Interviewer: What surface of UDP-N-acetylglucosamine 2-epimerase does this 82-residue minibinder cover? Here are the sequences.

Target: MRRYLFAQKAVAPAGELPDEFILATLHRAENTDSPERLANIVNALNQLHQTLAPIVLPLHPRTRKLIAEQGLELNVHLTDPVGYFEMVWLLDHCQLVLTDSGGVQKEAF

Starting binder: SREERKARFERFFDDAEAAADRTFDRDEGASPRARRAYRRFKRFFRRFRDIALRSVDSERAFLEDFIIAMVIYYPFLAEFAQ

Designer: It covers a hydrophobic patch between a target helix, around Ala44 and Leu48, and a strand running from Leu96 to Thr99. The binder lays its second and third helices there and pairs a short strand with the target's. All structures and outcomes here are computed; nothing is measured.

Interviewer: Would you expect P75R+F76Y to bind less well than the starting design?

Designer: Yes, it is predicted to bind far more weakly, with no reliable pose. Pro75 originally rests against target Cys94 and Gln95, and Phe76 against target Arg3. Losing proline's rigidity may unsettle this loop, but the edits cannot be separated.

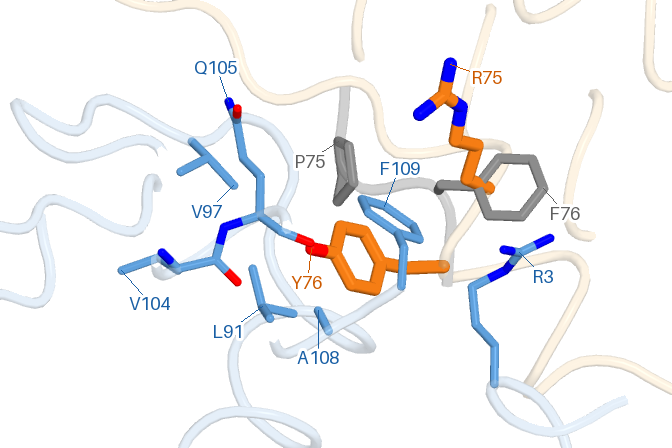
P75R+F76Y overlaid on the earlier pose near target Arg3, Leu91 and Val97, with old side chains gray, new ones orange and target residues blue. Only one of the repeated predictions is pictured each time, with dashes for its possible hydrogen bonds; the text goes by what most predictions agree on, which may be fewer bonds.

Interviewer: Does F66I improve recognition?

Designer: No, predicted recognition worsens sharply, leaving no convincing placement. From the third helix, Phe66 spans target Ile41, Ala44, Leu45, Leu48 and Leu98. Isoleucine is also hydrophobic, but probably too short to fill that space.

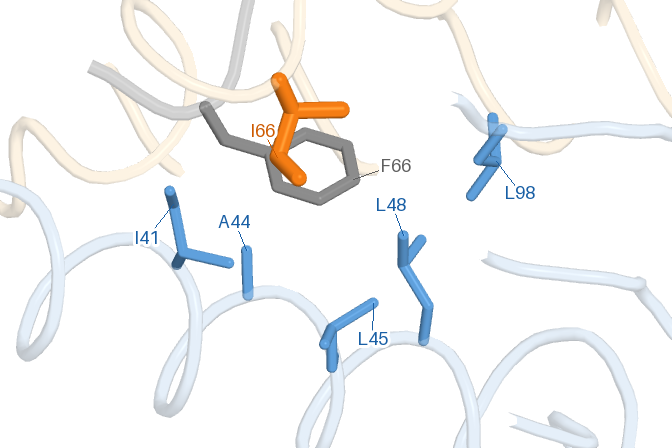
F66I beside target Ile41, Leu45, Leu48 and Leu98.

Interviewer: Does F48W cost us anything?

Designer: Yes, much of the predicted binding, and any dependable pose. Phe48, on the second helix, nestles among target Leu48, Leu52 and Leu98, where tryptophan may be too bulky.

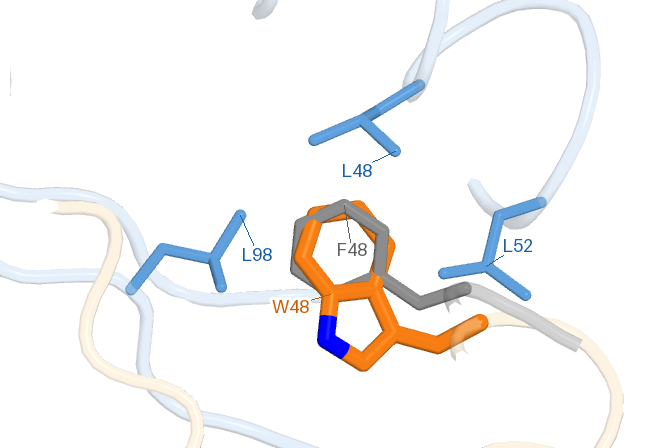
F48W among target Leu48, Leu52 and Leu98.

Interviewer: Briefly, how does F41Q+F80D fare?

Designer: Worse, by prediction. Gln41 trades phenylalanine's packing on target Leu96 for a hydrogen bond to the target's Cys94 backbone, while Asp80 gives up the contact with target Arg3. That bond may not repay the lost packing.

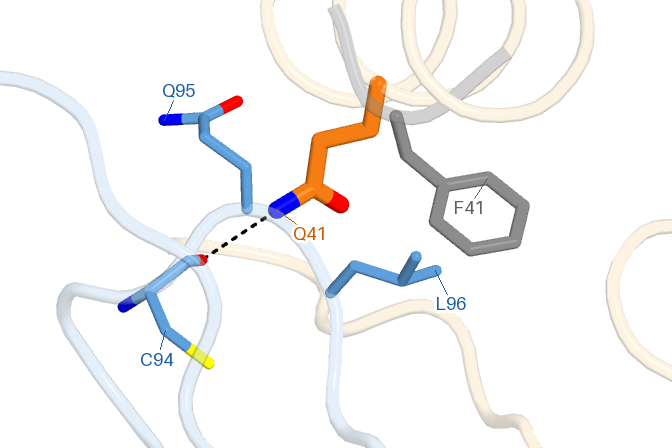
F41Q near target Cys94, Gln95 and Leu96.

Interviewer: Describe how Y73H+P75L binds.

Designer: Much more weakly in the model, with no trustworthy pose. Tyr73 normally pairs its backbone with target Val97 and leans on target Gln105 and Phe109. Its smaller replacement, the loss of Pro75, or both could disturb the strand pairing.

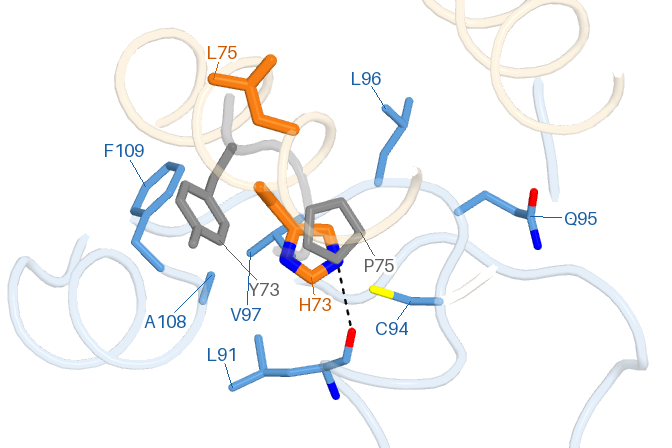
Y73H+P75L near target Cys94, Val97 and Phe109.

Interviewer: Would F62W+V71A+P75V+L77K leave binding unaffected?

Designer: No, predicted binding drops. Trp62 gains target Ile41 but leaves Asn43 and Gln47. Ala71 loses the backbone pairing with target Thr99, Val75 loses proline's contacts, and Lys77 only grazes target Asp92. No single edit can be blamed.

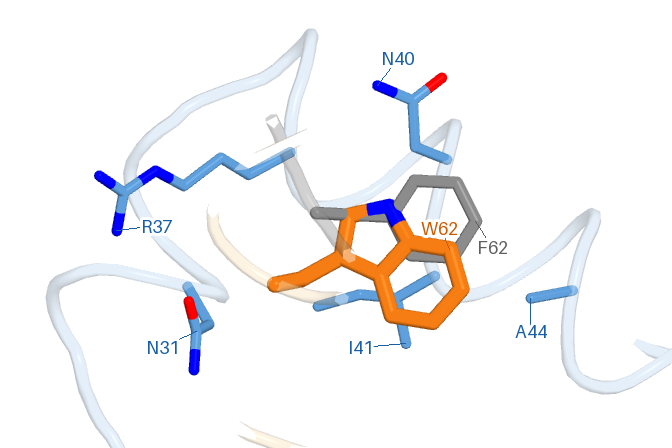
F62W near target Asn40, Ile41 and Ala44, with the old binder overlaid on the new pose.

Interviewer: Is R47D+F80S predicted to bind less well?

Designer: Yes, weaker binding is predicted. Arg47, on the second helix, hydrogen-bonds to the backbone of target Thr51 and Leu52; aspartate is short and cannot donate those bonds. Ser80 touches target Tyr4 instead of Arg3.

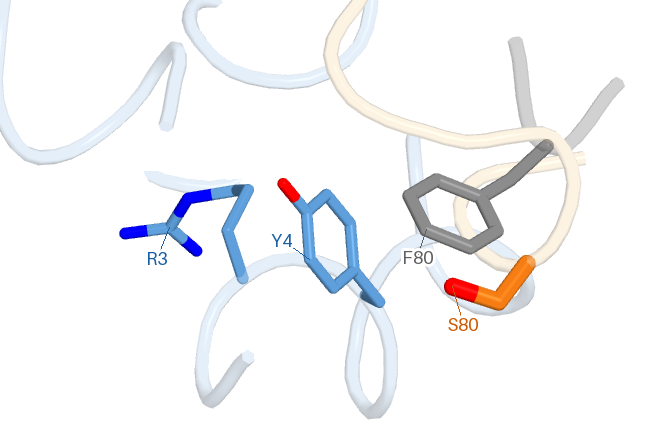
F80S beside target Arg3 and Tyr4.

Interviewer: Does F62G+F80L improve recognition?

Designer: No, modelled recognition worsens. Phe62 lies across target Asn40, Asn43, Ala44 and Gln47, a surface glycine hardly reaches, and glycine may also loosen the binder's helix. Leu80 finds no lasting partner.

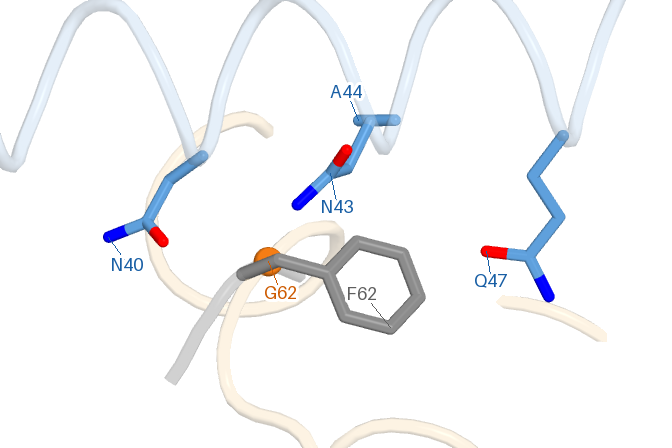
F62G facing target Asn40, Asn43, Ala44 and Gln47.

Interviewer: Does V71N cost any binding?

Designer: No, it gains predicted binding and replaces the starting design as the current lead. Asn71 keeps valine's backbone pairing with target Thr99 and adds a hydrogen bond to the target's Ser101 backbone. An amide seems to suit this polar end of the strand.

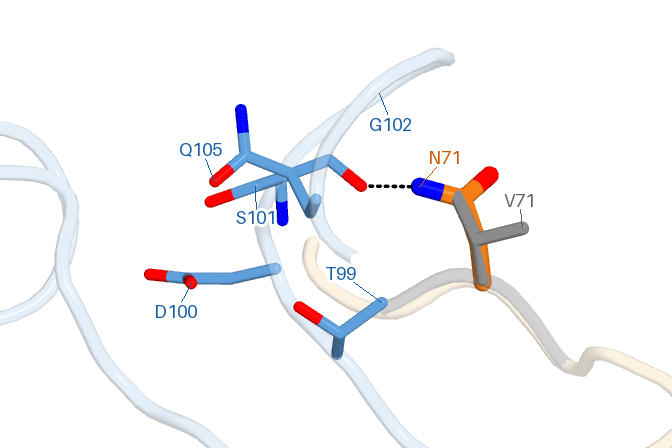
V71N near target Thr99, Asp100 and Ser101.

Interviewer: How does F62P fare against the current lead?

Designer: It is predicted to fare worse. Proline retains target Asn43 and Ala44 but loses Asn40 and Gln47. As this edit stands alone, it suggests the ring's coverage matters, though proline could also strain the helix.

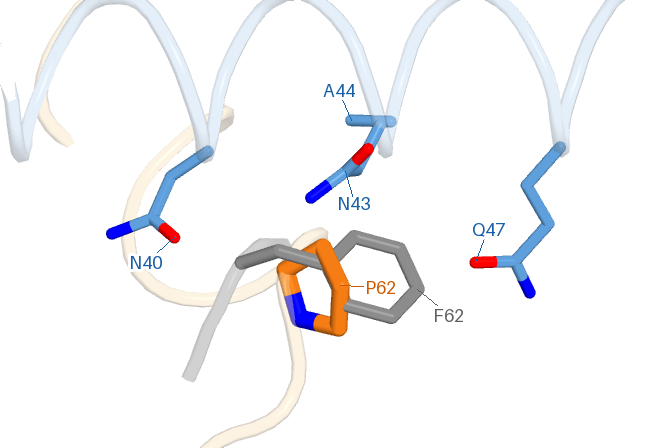
F62P facing target Asn40, Asn43, Ala44 and Gln47.

Interviewer: Describe how F44I+F80L binds.

Designer: More tightly in the prediction, so both edits carry forward. At second-helix position 44, isoleucine keeps target Leu52 and Gln95, leaves Ala53, and reaches hydrophobic Ile22 and Leu96. Leu80 only brushes target Tyr4, whereas Phe80 in the preceding lead rests on Ala7 and Gln8. Ile44 looks the likelier contributor, but is never tested alone.

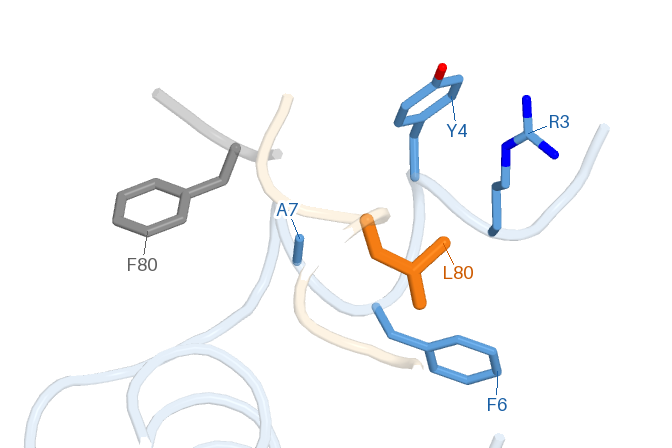
F80L near target Arg3, Tyr4 and Ala7, with the old binder overlaid on the new pose.

Interviewer: Would D50R+Y74P+F76N+E79R leave binding unaffected?

Designer: No, computed binding rises, making this the current lead. The pose shifts, and positions 76 and 79, previously only skimming the target, now engage it. Loop residue Asn76 hydrogen-bonds to the backbone of target Tyr4 and Leu91. Arg79, on the fourth helix, packs against target Leu5 and Val88, bonds to Ala7's backbone and forms a salt bridge with Asp92, which glutamate would repel. Pro74 makes only glancing contact and Arg50 nothing steady, but the credit remains shared.

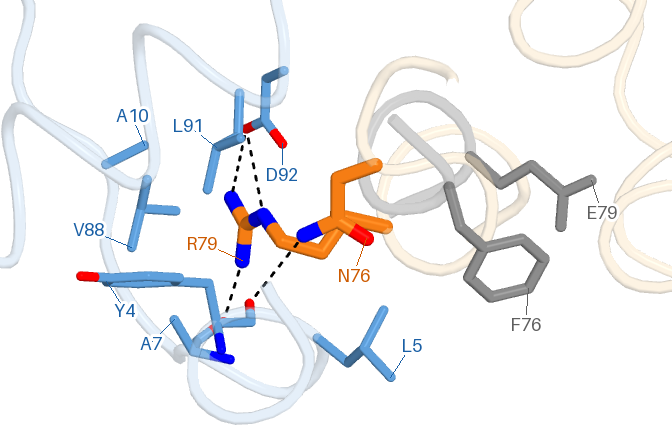
E79R and F76N near target Tyr4, Leu5, Leu91 and Asp92.

Interviewer: Would you expect A16M to bind less well?

Designer: Yes, weaker binding is predicted. Neither side chain at this first-helix position steadily touches the target. Elsewhere, Arg47 loses its bond to target Thr51 and Asn76 its bond to target Tyr4, but the contacts don't explain why.

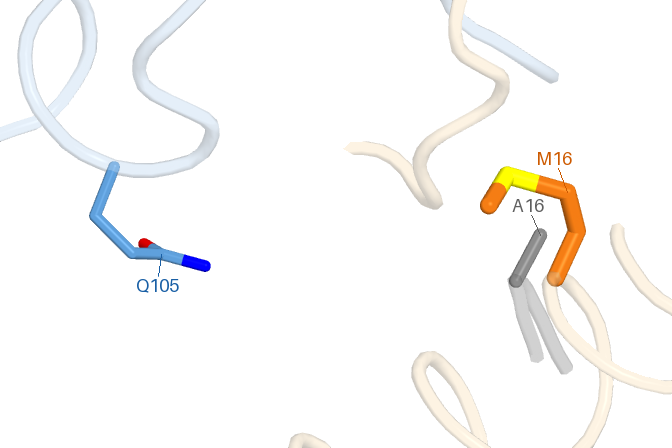
A16M with target Gln105.

Interviewer: Does F62L+D65E+N76Q+L80A improve recognition?

Designer: No, predicted recognition worsens. Leu62 keeps only target Gln47, and Glu65 loses aspartate's hydrogen bond to target Asn40. Gln76 loses asparagine's contacts, and Ala80 no longer reaches target Asp92. The longer polar side chains may overshoot their partners, though no edit is isolated.

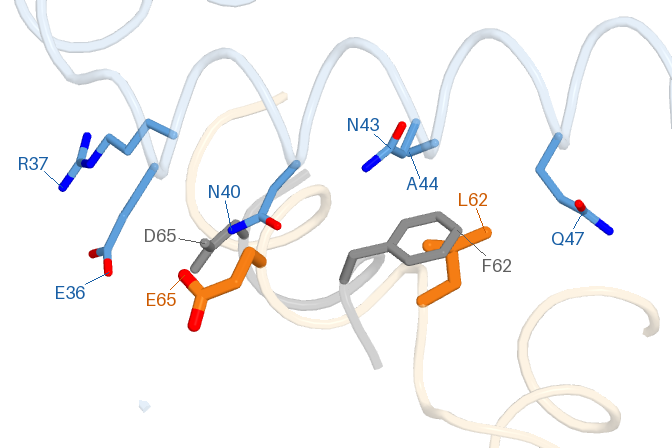
F62L and D65E near target Asn40, Ala44 and Gln47.

Interviewer: Does R8S+L63E+F66V+M70Q cost us anything?

Designer: Yes, the modelled loss is large. Val66 no longer reaches target Leu45, Leu48 or Leu98, echoing the trouble with isoleucine. Glu63 moves from target Ala44 to Asn40, and Gln70 loses target Thr99 while bonding to Asp100's backbone. Position 8 stays clear of the target. Poorer hydrophobic packing is a plausible cause.

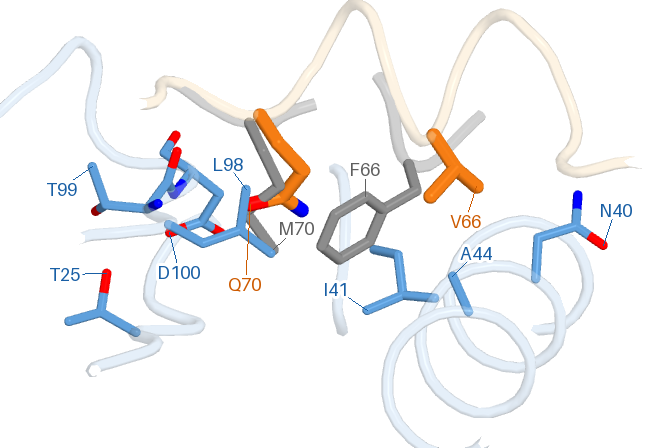
F66V and M70Q near target Ile41, Ala44, Leu98 and Asp100.

Interviewer: How does I68E fare?

Designer: About equally by prediction, so it is not kept. On the third helix, isoleucine only grazes target Arg37, while glutamate forms a salt bridge with it. Weakened contacts from Asn76 and Arg79 to target Tyr4 and Leu5 may offset that.

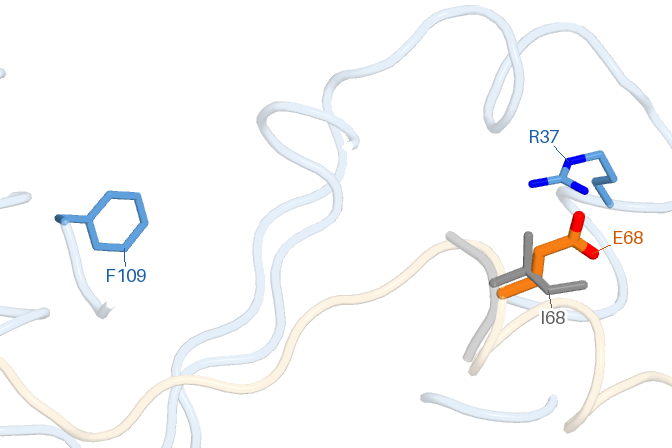
I68E with target Arg37 and Phe109.

Interviewer: Describe how A16E+F48K binds.

Designer: Far more weakly in the model, and no credible pose emerges. Lysine would put a charge among the target leucines that Phe48 contacts, which is probably costly. Ala16 has no steady target contact, but A16M shows that position can matter too.

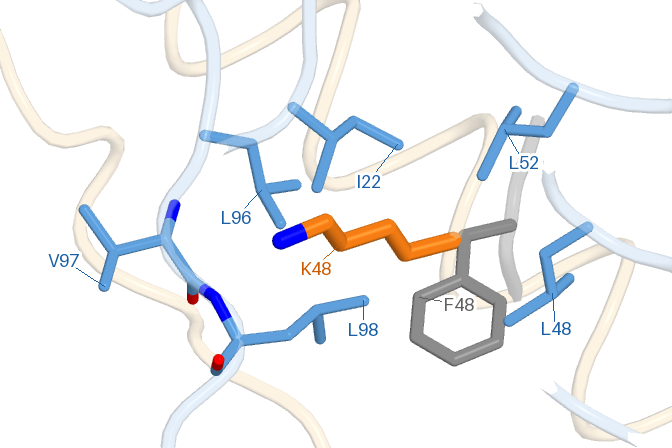
A16E+F48K overlaid on the earlier pose, showing F48K near target Leu48, Leu52 and Leu98.

Interviewer: Which design comes out best overall?

Designer: The one carrying V71N, F44I+F80L and D50R+Y74P+F76N+E79R. It is predicted to bind far better than the start, with a confidently modelled interface.

Final binder: SREERKARFERFFDDAEAAADRTFDRDEGASPRARRAYRRFKRIFRRFRRIALRSVDSERAFLEDFIIAMNIYPPNLARLAQ

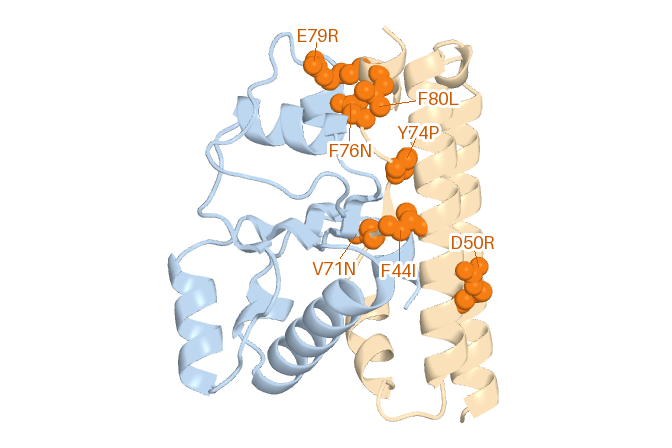
The final complex, with the target pale blue, the binder pale orange and side chains changed from the start as orange spheres.

Interviewer: So what does this target want from a binder?

Designer: The predictions favor a closely fitted hydrophobic center: phenylalanines at binder positions 48 and 66 against the target's leucines, Phe62 across its helix, and Phe41 and Ile44 by its Leu96. Alongside, they favor strand pairing through Asn71 and Tyr73, with asparagine reaching the target's Ser101 backbone.

Around the rim, the favored designs use Arg47 and Asn76 to bond to target backbone, Asp65 for target Asn40, and Arg79 for target Asp92, although these are tested only in combination.

The predictions argue against shrinking position 66, adding bulk or charge at 48, or replacing Phe62. Every variant lacking Pro75 also fares worse, always alongside other edits. And a new salt bridge, as at position 68, need not improve predicted binding.